# Mutating a minibinder against a Methanosalsum UspA domain protein

The target was a UspA domain protein from Methanosalsum.

Target sequence: MEKSFFKKIVIATDGSDNSKYAVETGIKIAGSMGASVDAVHVIHAAWETEVDSELRDEAEKIVGYVEEKGNKENVSVEGVILIGNPAEMLIDYAQKKDADLIVMGTKGMSGIKRFMLGSVAENVVRHSKKPVMVVPKI

Starting binder: EYQVYSIEEVIEIFILLGKQLPEGEDPDKPIAYLYLYYENENGEDVLKEFKLYYGITKEAIEEQFQ

The predicted pose of the binder on its target:
């Protein structure tokens, strides 16, 4: 029996094309390790009253994409929508759910052609106390 | 309180993750970055960025611990 390092993986997605590479990679990892996935999207808003039905519908589509990818790969995925500051919500969620790995995308390379963490990913790396995988656009 | 890996565990994680990562267009660029805490040879818990390459070897992983 191989030791399983990751049993619960959080995949953070904002629905962008860049985040789709992270979603695909995270699903493959989960399948290989027998892990369950929470697909987390954070609606960036200070107040719930700022979140109308269009934002909620879009958030549902974003996490639904990950659920569909998981279903095709026989990976258990639960879509999760949070409201607040993205880094704070992701950190809090991953800690409360005892996630083993957080998978995130990036905004890509800077104009100096070097890998750069975005501010959300940097905060998650520094503060979540969890392993974090960042998957750039290939 | 938080997961800290041994060097051997990090190597195992790398090998497992490397099998699942796609080929990149540029073999000299990482296809992913992994950030985790590990216990170094001095017994210190260190947060480190590890670079994941397609087809990475154990030797190449070991070199990242320098």
């Amino acid at each position: 029996m191989e030791k399983s390092f990751f049993k619960k993986i959080v995949i953070a997605t904002d629905g962008s094309d860049n985040s789709k590479y992270a979603v695909e990679t995270g699903i493959k990892i989960a399948g290989s390790m027998g892990a369950s996935v929470d697909a987390v999207h954070v609606i960036h808003a200070a107040w719930e009253t700022e979140v109308d039905s269009e934002l909620r519908d879009e958030a549902e589509k974003i996490v639904g994409y990950v659920e569909e990818k998981g279903n095709k790969e026989n990976v258990s995925v639960e879509g999760v929508i949070l409201i607040g500051n993205p880094a704070e919500m992701l950190i809090d969620y991953a800690q409360k759910k005892d996630a083993d790995l957080i998978v995130m995308g990036t905004k890509g390379m800077s104009g100096i052609k070097r890998f750069m963490l975005g501010s959300v990913a940097e905060n998650v790396v520094r503060h979540s106390k969890k392993p974090v995988m960042v998957v750039p656009k290939i | 309180e938080y997961q800290v890996y041994s060097i051997e565990e990090v190597i195992e994680i790398f090998i497992l993750l490397g099998k699942q990562l796609p080929e990149g267009e540029d073999p000299d660029k990482p296809i992913a970055y992994l950030y985790l805490y590990y216990e170094n040879e001095n017994g210190e818990d260190v947060l480190k960025e590890f670079k994941l390459y397609y087809g990475i070897t154990k030797e190449a992983i070991e070199e990242q611990f320098q």

All structures and binding changes described here were computed predictions, not laboratory measurements.

## Step 1

The binder mutations were Y to F at position 5, I to M at 13 and L to I at 17. Loop residue Y5 had touched target P131; on the first helix, I13 had met target F5 and F6, and L17 target F6, I29 and M133.

Predicted association seemed to hold, and the starting design remained the running best. Binder F5 added target F6 and L101, M13 moved to I29 and M133, and I17 traded F6 for T25. These hydrophobic contacts were probably interchangeable.

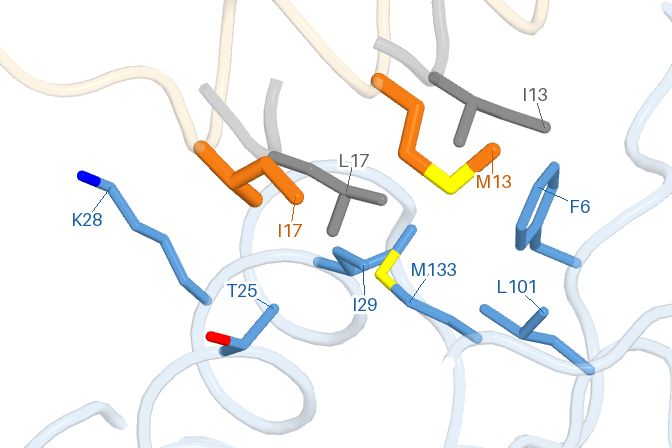
L to I at 17 and I to M at 13 (old side chains gray, overlaid on the new pose; new ones orange), with target F6, I29 and M133 in blue. Only one of the repeated predictions is pictured each time, with dashes for its possible hydrogen bonds; some don't hold up in repeat predictions, and the text doesn't count them.

## Step 2

This step changed E to M at position 9, E to G at 12 and L to N at 47. Both glutamates had touched target F5, with E9 also salt-bridging to K3. Second-strand L47 had grazed target V125.

The variant was the weaker predicted binder and was dropped. The pose shifted, and only M9 kept a steady contact, with target F5. Losing the salt bridge or loosening the helix with glycine may have contributed.

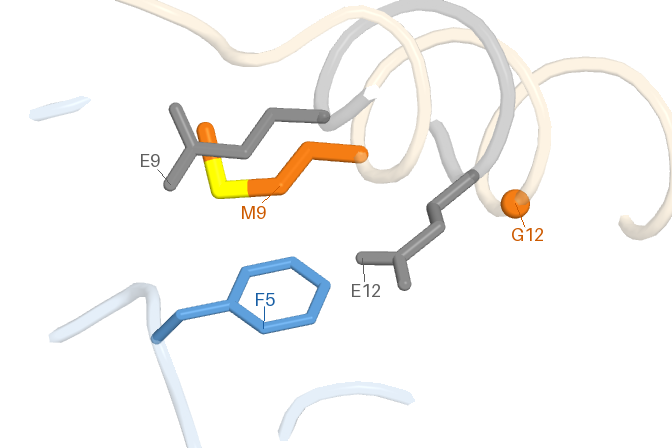
E to M at 9 and E to G at 12, overlaid beside target F5.

## Step 3

Next came E to K at position 9, Y to H at 33 and Y to N at 35. E9 had paired with target K3. On the first strand, Y33 had contacted target F115 and P136, and Y35 target L117, V125, V132 and V134.

The computed consequence was a loss in complex formation. Backbone hydrogen bonds to target V132 and V134 survived, but packing at these strand positions shrank to F115 and V125, and the salt bridge disappeared. Either loss could have mattered.

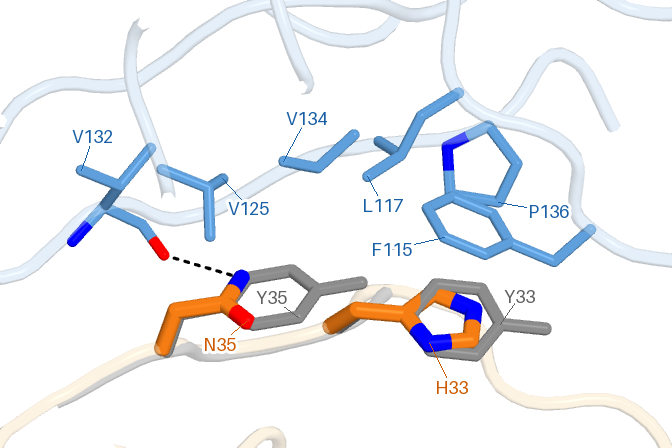
Y to N at 35 and Y to H at 33, near target F115, V125 and V134.

## Step 4

The mutations were Y to E at position 2 and E to L at both 9 and 12. Loop residue Y2 had rested against target K129, and both glutamates against target F5.

The binder was now predicted to bind far less readily. In a shifted pose, the leucines found additional hydrophobic partners, while binder E2 had no steady contact. The extra packing apparently could not offset losing target K129 and K3.

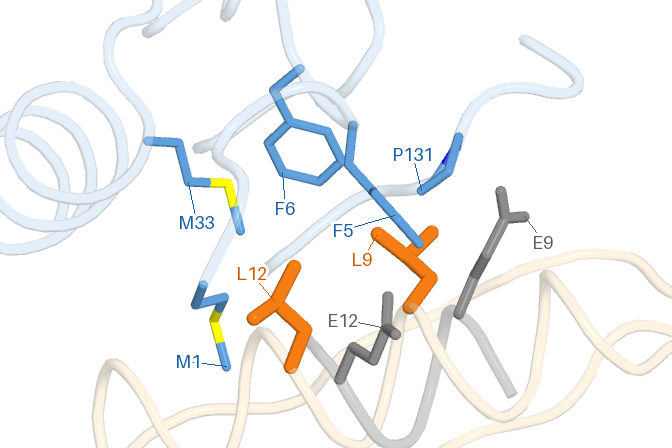
E to L at 9 and 12, overlaid near target F5, F6, M33 and P131.

## Step 5

This step tried I to L at position 13 and Y to V at both 33 and 35. I13 had touched target F5 and F6, while the tyrosines' partners had included target F115, L117, V125 and P136.

Modelled association seemed to deteriorate. The binder moved, L13 met target F6 and I29, and the valines kept their backbone bonds but packed only against F115 and V125. Shortening both strand residues together may have removed too much surface.

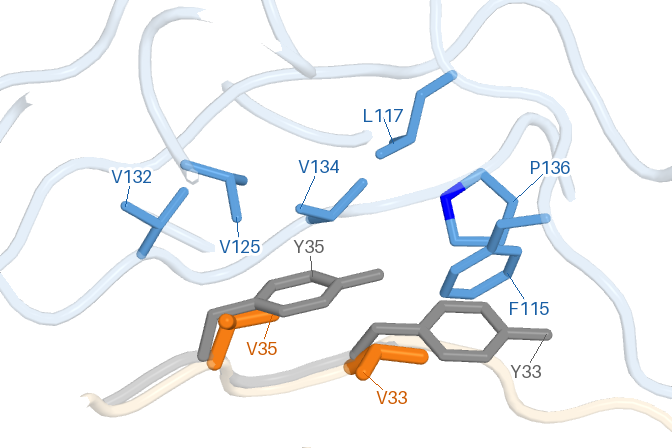
Y to V at 33 and 35, near target F115, L117 and V125.

## Step 6

The binder received E to K at position 9, Y to D at 35 and E to D at 49. E9 had bridged to target K3, Y35 had covered the patch around target V125, and second-strand E49 had brushed target F115.

This variant was a far weaker predicted binder, so the starting design stayed. It could not be placed reliably, leaving its contacts unknown. A charge facing that hydrophobic patch was a plausible cause.

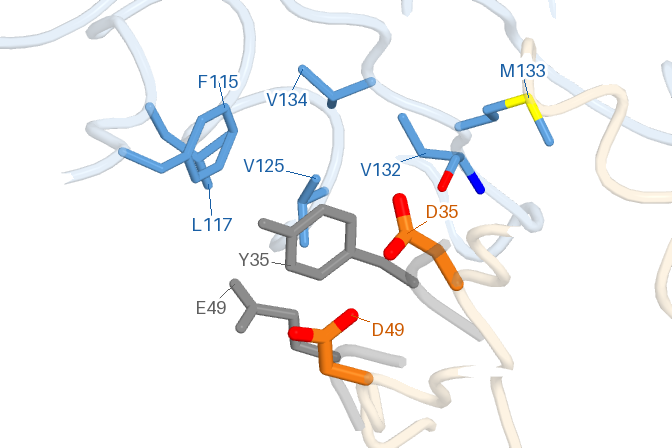
Y to D at 35 and E to D at 49, laid onto the earlier pose near target F115 and V125.

## Step 7

The mutations were L to I at position 17, I to N at 31 and Y to T at 35. L17 had touched target F6, I29 and M133, strand residue I31 had skimmed target V135 and P136, and Y35 had lain over the V125 patch.

The result was a predicted gain in complex formation, making this the running best. I17 and N31 kept their predecessors' partners. T35 retained only target V125 and the V132 backbone bond, but binder L34 gained target P131 and V132, and Q20 gained K28. Threonine's preference for strands may have helped, although valine shares it and step 5 fared worse. No mutation could be credited alone.

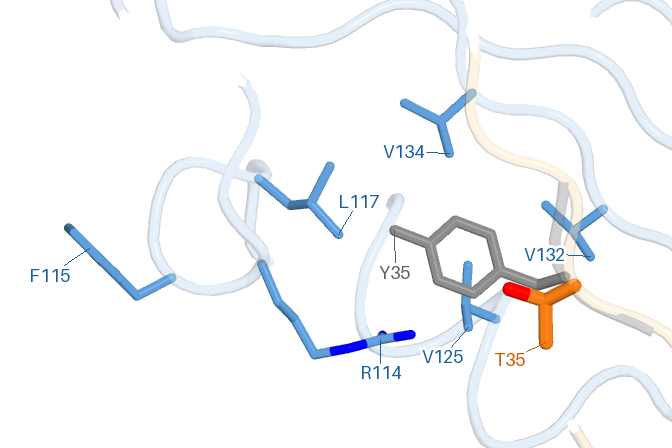
Y to T at 35, near target L117, V125 and V132.

## Step 8

The new running best received I to M at position 13, L to K at 21 and T to G at 35. I13 had contacted target F5 and F6, loop residue L21 had grazed target T25, and T35 had met target V125.

The binder was expected to bind far less readily, and no dependable pose emerged. Since M13 had been tolerated in step 1, the likelier causes were glycine weakening the strand or the charge at 21.

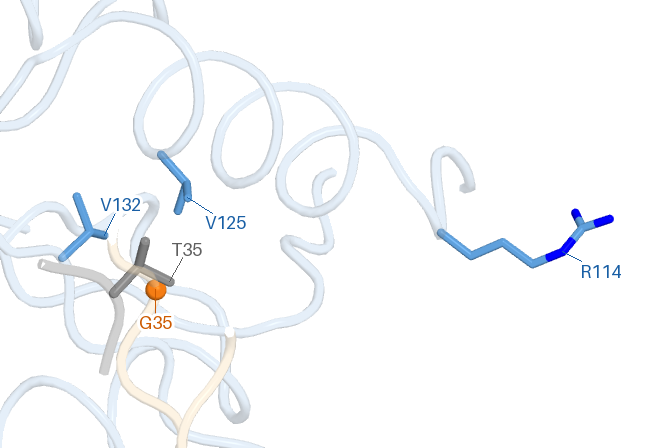
T to G at 35, near target V125 and V132.

## Step 9

This step changed E to S at position 1, K to E at 29 and Y to H at 54. All sat in loops without steady target contacts.

Predicted association seemed to improve, and all three were carried forward. S1 and H54 made no lasting contact, while E29 packed against target K113. Opposite charges may have helped, although no salt bridge appeared.

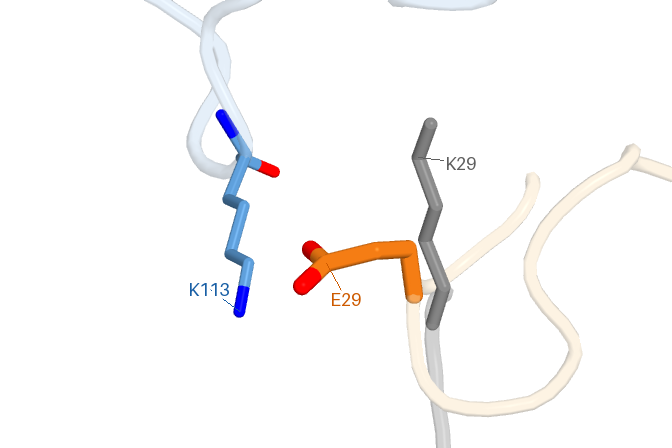
K to E at 29, beside target K113.

## Step 10

Next came Q to G at position 20, E to D at 25 and A to L at 32. Helical Q20 had touched target K28, I29 and S32, and strand residue A32 target M133. Loop residue E25 had no steady partner.

The variant was computed to be a far weaker binder. G20 merely grazed target K28, D25 stayed free, and L32 added target V135. Glycine probably cost packing and helix stability, though leucine might also have crowded the strand.

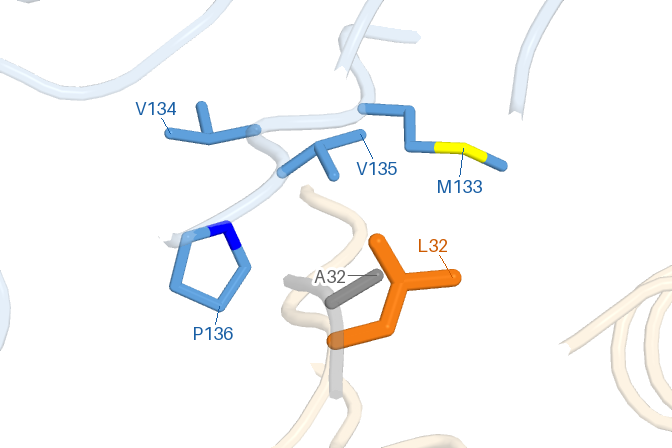
A to L at 32, near target M133 and V135.

## Step 11

The mutations were L to Q at position 16, G to K at 24 and A to Q at 60. Helical L16 had contacted target F5 and M33; loop residue G24 and second-helix A60 had no steady partners.

The prediction showed little difference in complex formation, so the running best stayed. Q16 kept only target M33, K24 brushed target P136, and binder E9 regained its salt bridge to K3. Small gains and losses possibly cancelled.

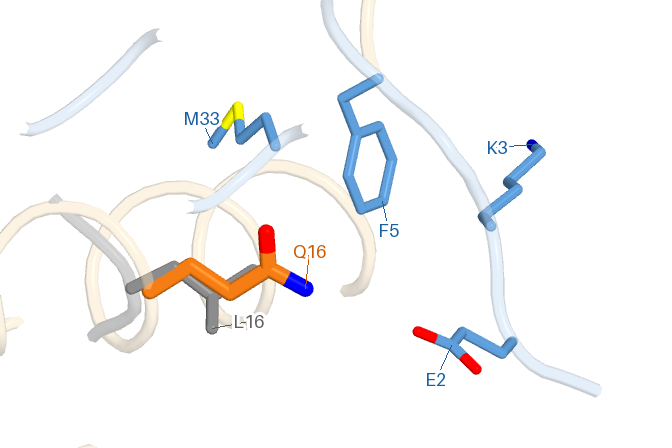
L to Q at 16, near target F5 and M33.

## Step 12

This step tried E to R at position 12, I to L at 13 and L to F at 34. E12 had touched target F5, I13 target F5 and F6, and strand residue L34 target M133.

The binder was predicted to bind more readily and became the running best. R12 and L13 kept the same partners, while F34 spanned target L101, P131 and M133. Its larger ring plausibly filled this hydrophobic site better, although it was never tested alone.

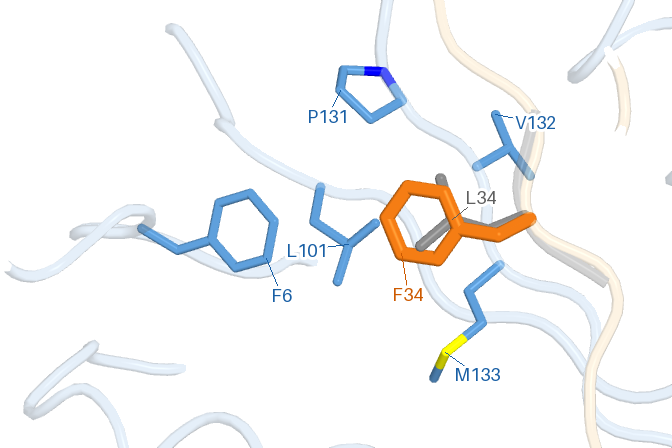
L to F at 34, near target L101, P131 and M133.

## Step 13

The binder received Y to I at position 5, F to R at 34 and E to F at 49. Y5 had touched target F5 and P131, F34 had occupied its hydrophobic site, and E49 had lacked a steady contact.

Modelled association seemed to deteriorate sharply, with no trustworthy pose. Placing charged arginine among target L101, P131 and M133 was the likeliest problem.

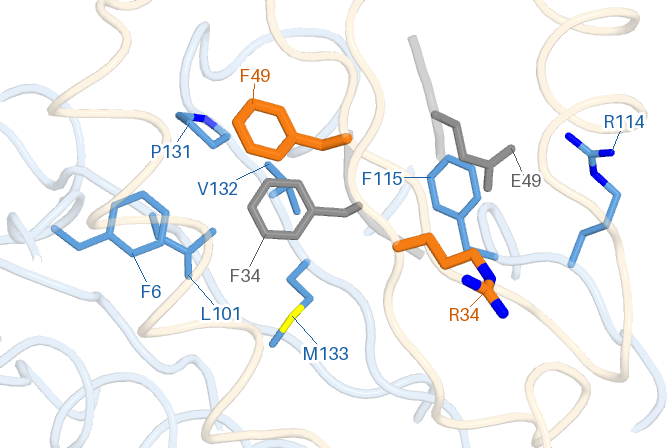
F to R at 34 and E to F at 49, laid onto the earlier pose near target L101, F115 and M133.

## Step 14

The mutations were Y to N at position 33, L to D at 47 and E to G at 49. Y33 had lain against target F115 and P136, L47 had skimmed target V125, and E49 had been free.

This variant was a far weaker predicted binder, and its placement was uncertain. It may have lost packing at 33, while aspartate and glycine, both poor strand formers, unsettled the second strand.

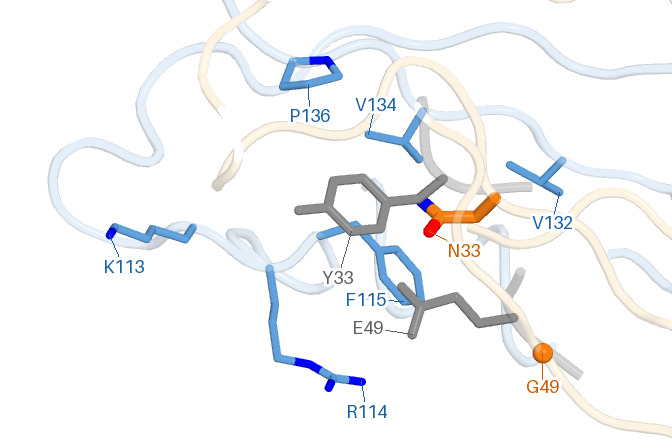
Y to N at 33 and E to G at 49, laid onto the earlier pose near target F115 and P136.

## Step 15

Next came E to M at position 9, E to I at 25 and Y to E at 33. E9 had only brushed target F5, and E25 target I138, while Y33 had packed against target F115 and P136.

The computed consequence was a large loss in complex formation. I25 settled against target I138, M9 lost contact, and E33 kept only its backbone bond to target V134. Strand pairing apparently needed support from side-chain packing.

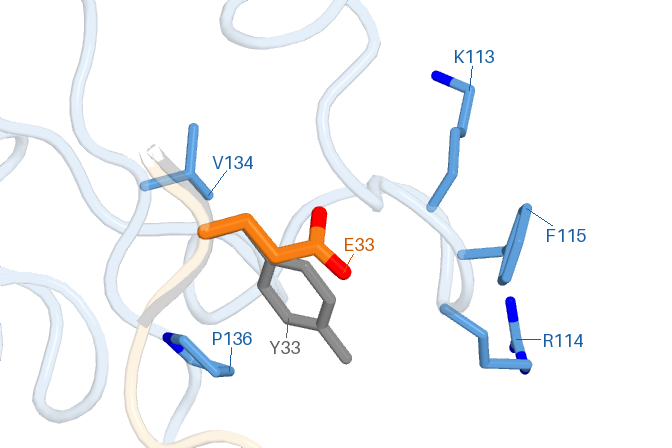
Y to E at 33, near target F115, V134 and P136.

## Step 16

This step changed Q to L at position 20, E to L at 23 and Y to L at 33. Q20 had met target K28, I29 and S32, loop residue E23 had grazed target I138, and Y33 had touched target F115 and P136.

The binder was predicted to bind about as before, and the mutations were not kept. L20 retained target K28 and I29, and L33 retained F115 and the backbone bond. Binder P30 gained contacts with target R114 and F115, perhaps compensating for the missing ring.

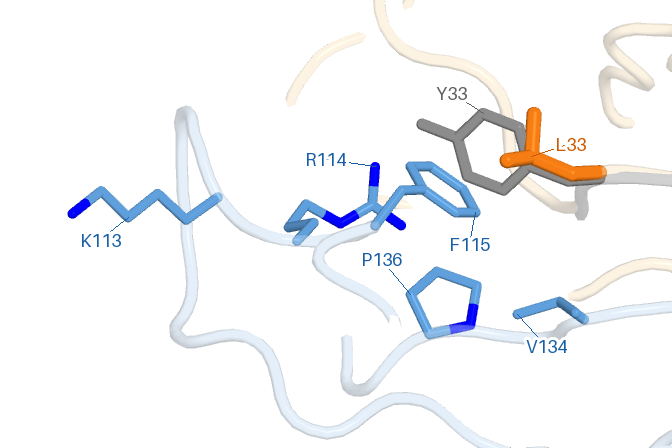
Y to L at 33, near target R114, F115 and P136.

## Step 17

The mutations were I to E at position 17, P to R at 22 and E to T at 23. I17 had contacted target I29, while loop residue P22 had rested on target I138, which E23 only grazed.

Predicted association seemed to deteriorate greatly, and the binder could not be positioned with confidence. Burying a charge at 17 or losing proline's rigidity could have been responsible.

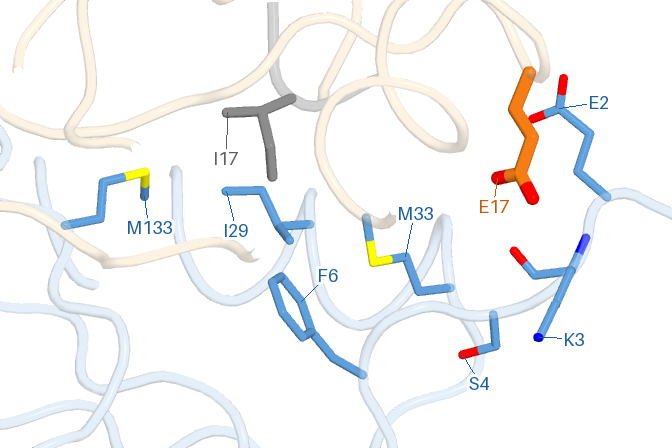
I to E at 17, laid onto the earlier pose near target F6, I29 and M133.

## The final design and what the predictions favored

The best design overall came from step 12 and combined the mutations of steps 7, 9 and 12. It was predicted to bind far better than the start, with a confidently modelled interface.

Final binder: SYQVYSIEEVIRLFILIGKQLPEGEDPDEPNAYFTLYYENENGEDVLKEFKLYHGITKEAIEEQFQ

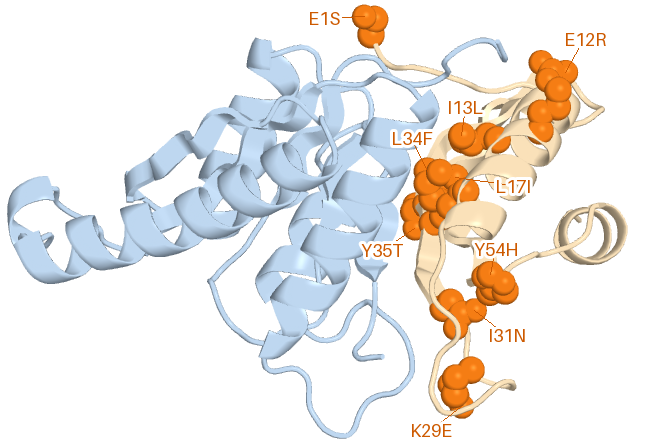
The final complex, with the target pale blue, the binder pale orange and side chains differing from the start as orange spheres.

The predictions favored a binder strand whose positions 33 and 35 hydrogen-bonded to the backbone of target V134 and V132. Along it, they favored small alanine at 32, tyrosine at 33 (with leucine tolerated), phenylalanine at 34 and threonine at 35. On the first helix, hydrophobic residues at 13 and 17 covered target F5, F6 and I29, while glutamine or leucine at 20 reached K28 and I29. Glutamate at 29 may have complemented target K113.

Designs fared poorly in prediction with charges at binder positions 17, 33, 34 or 35, asparagine at 33, or glycine introduced into the first helix or the strands. Because mutations always came in groups, each of these preferences remained an inference.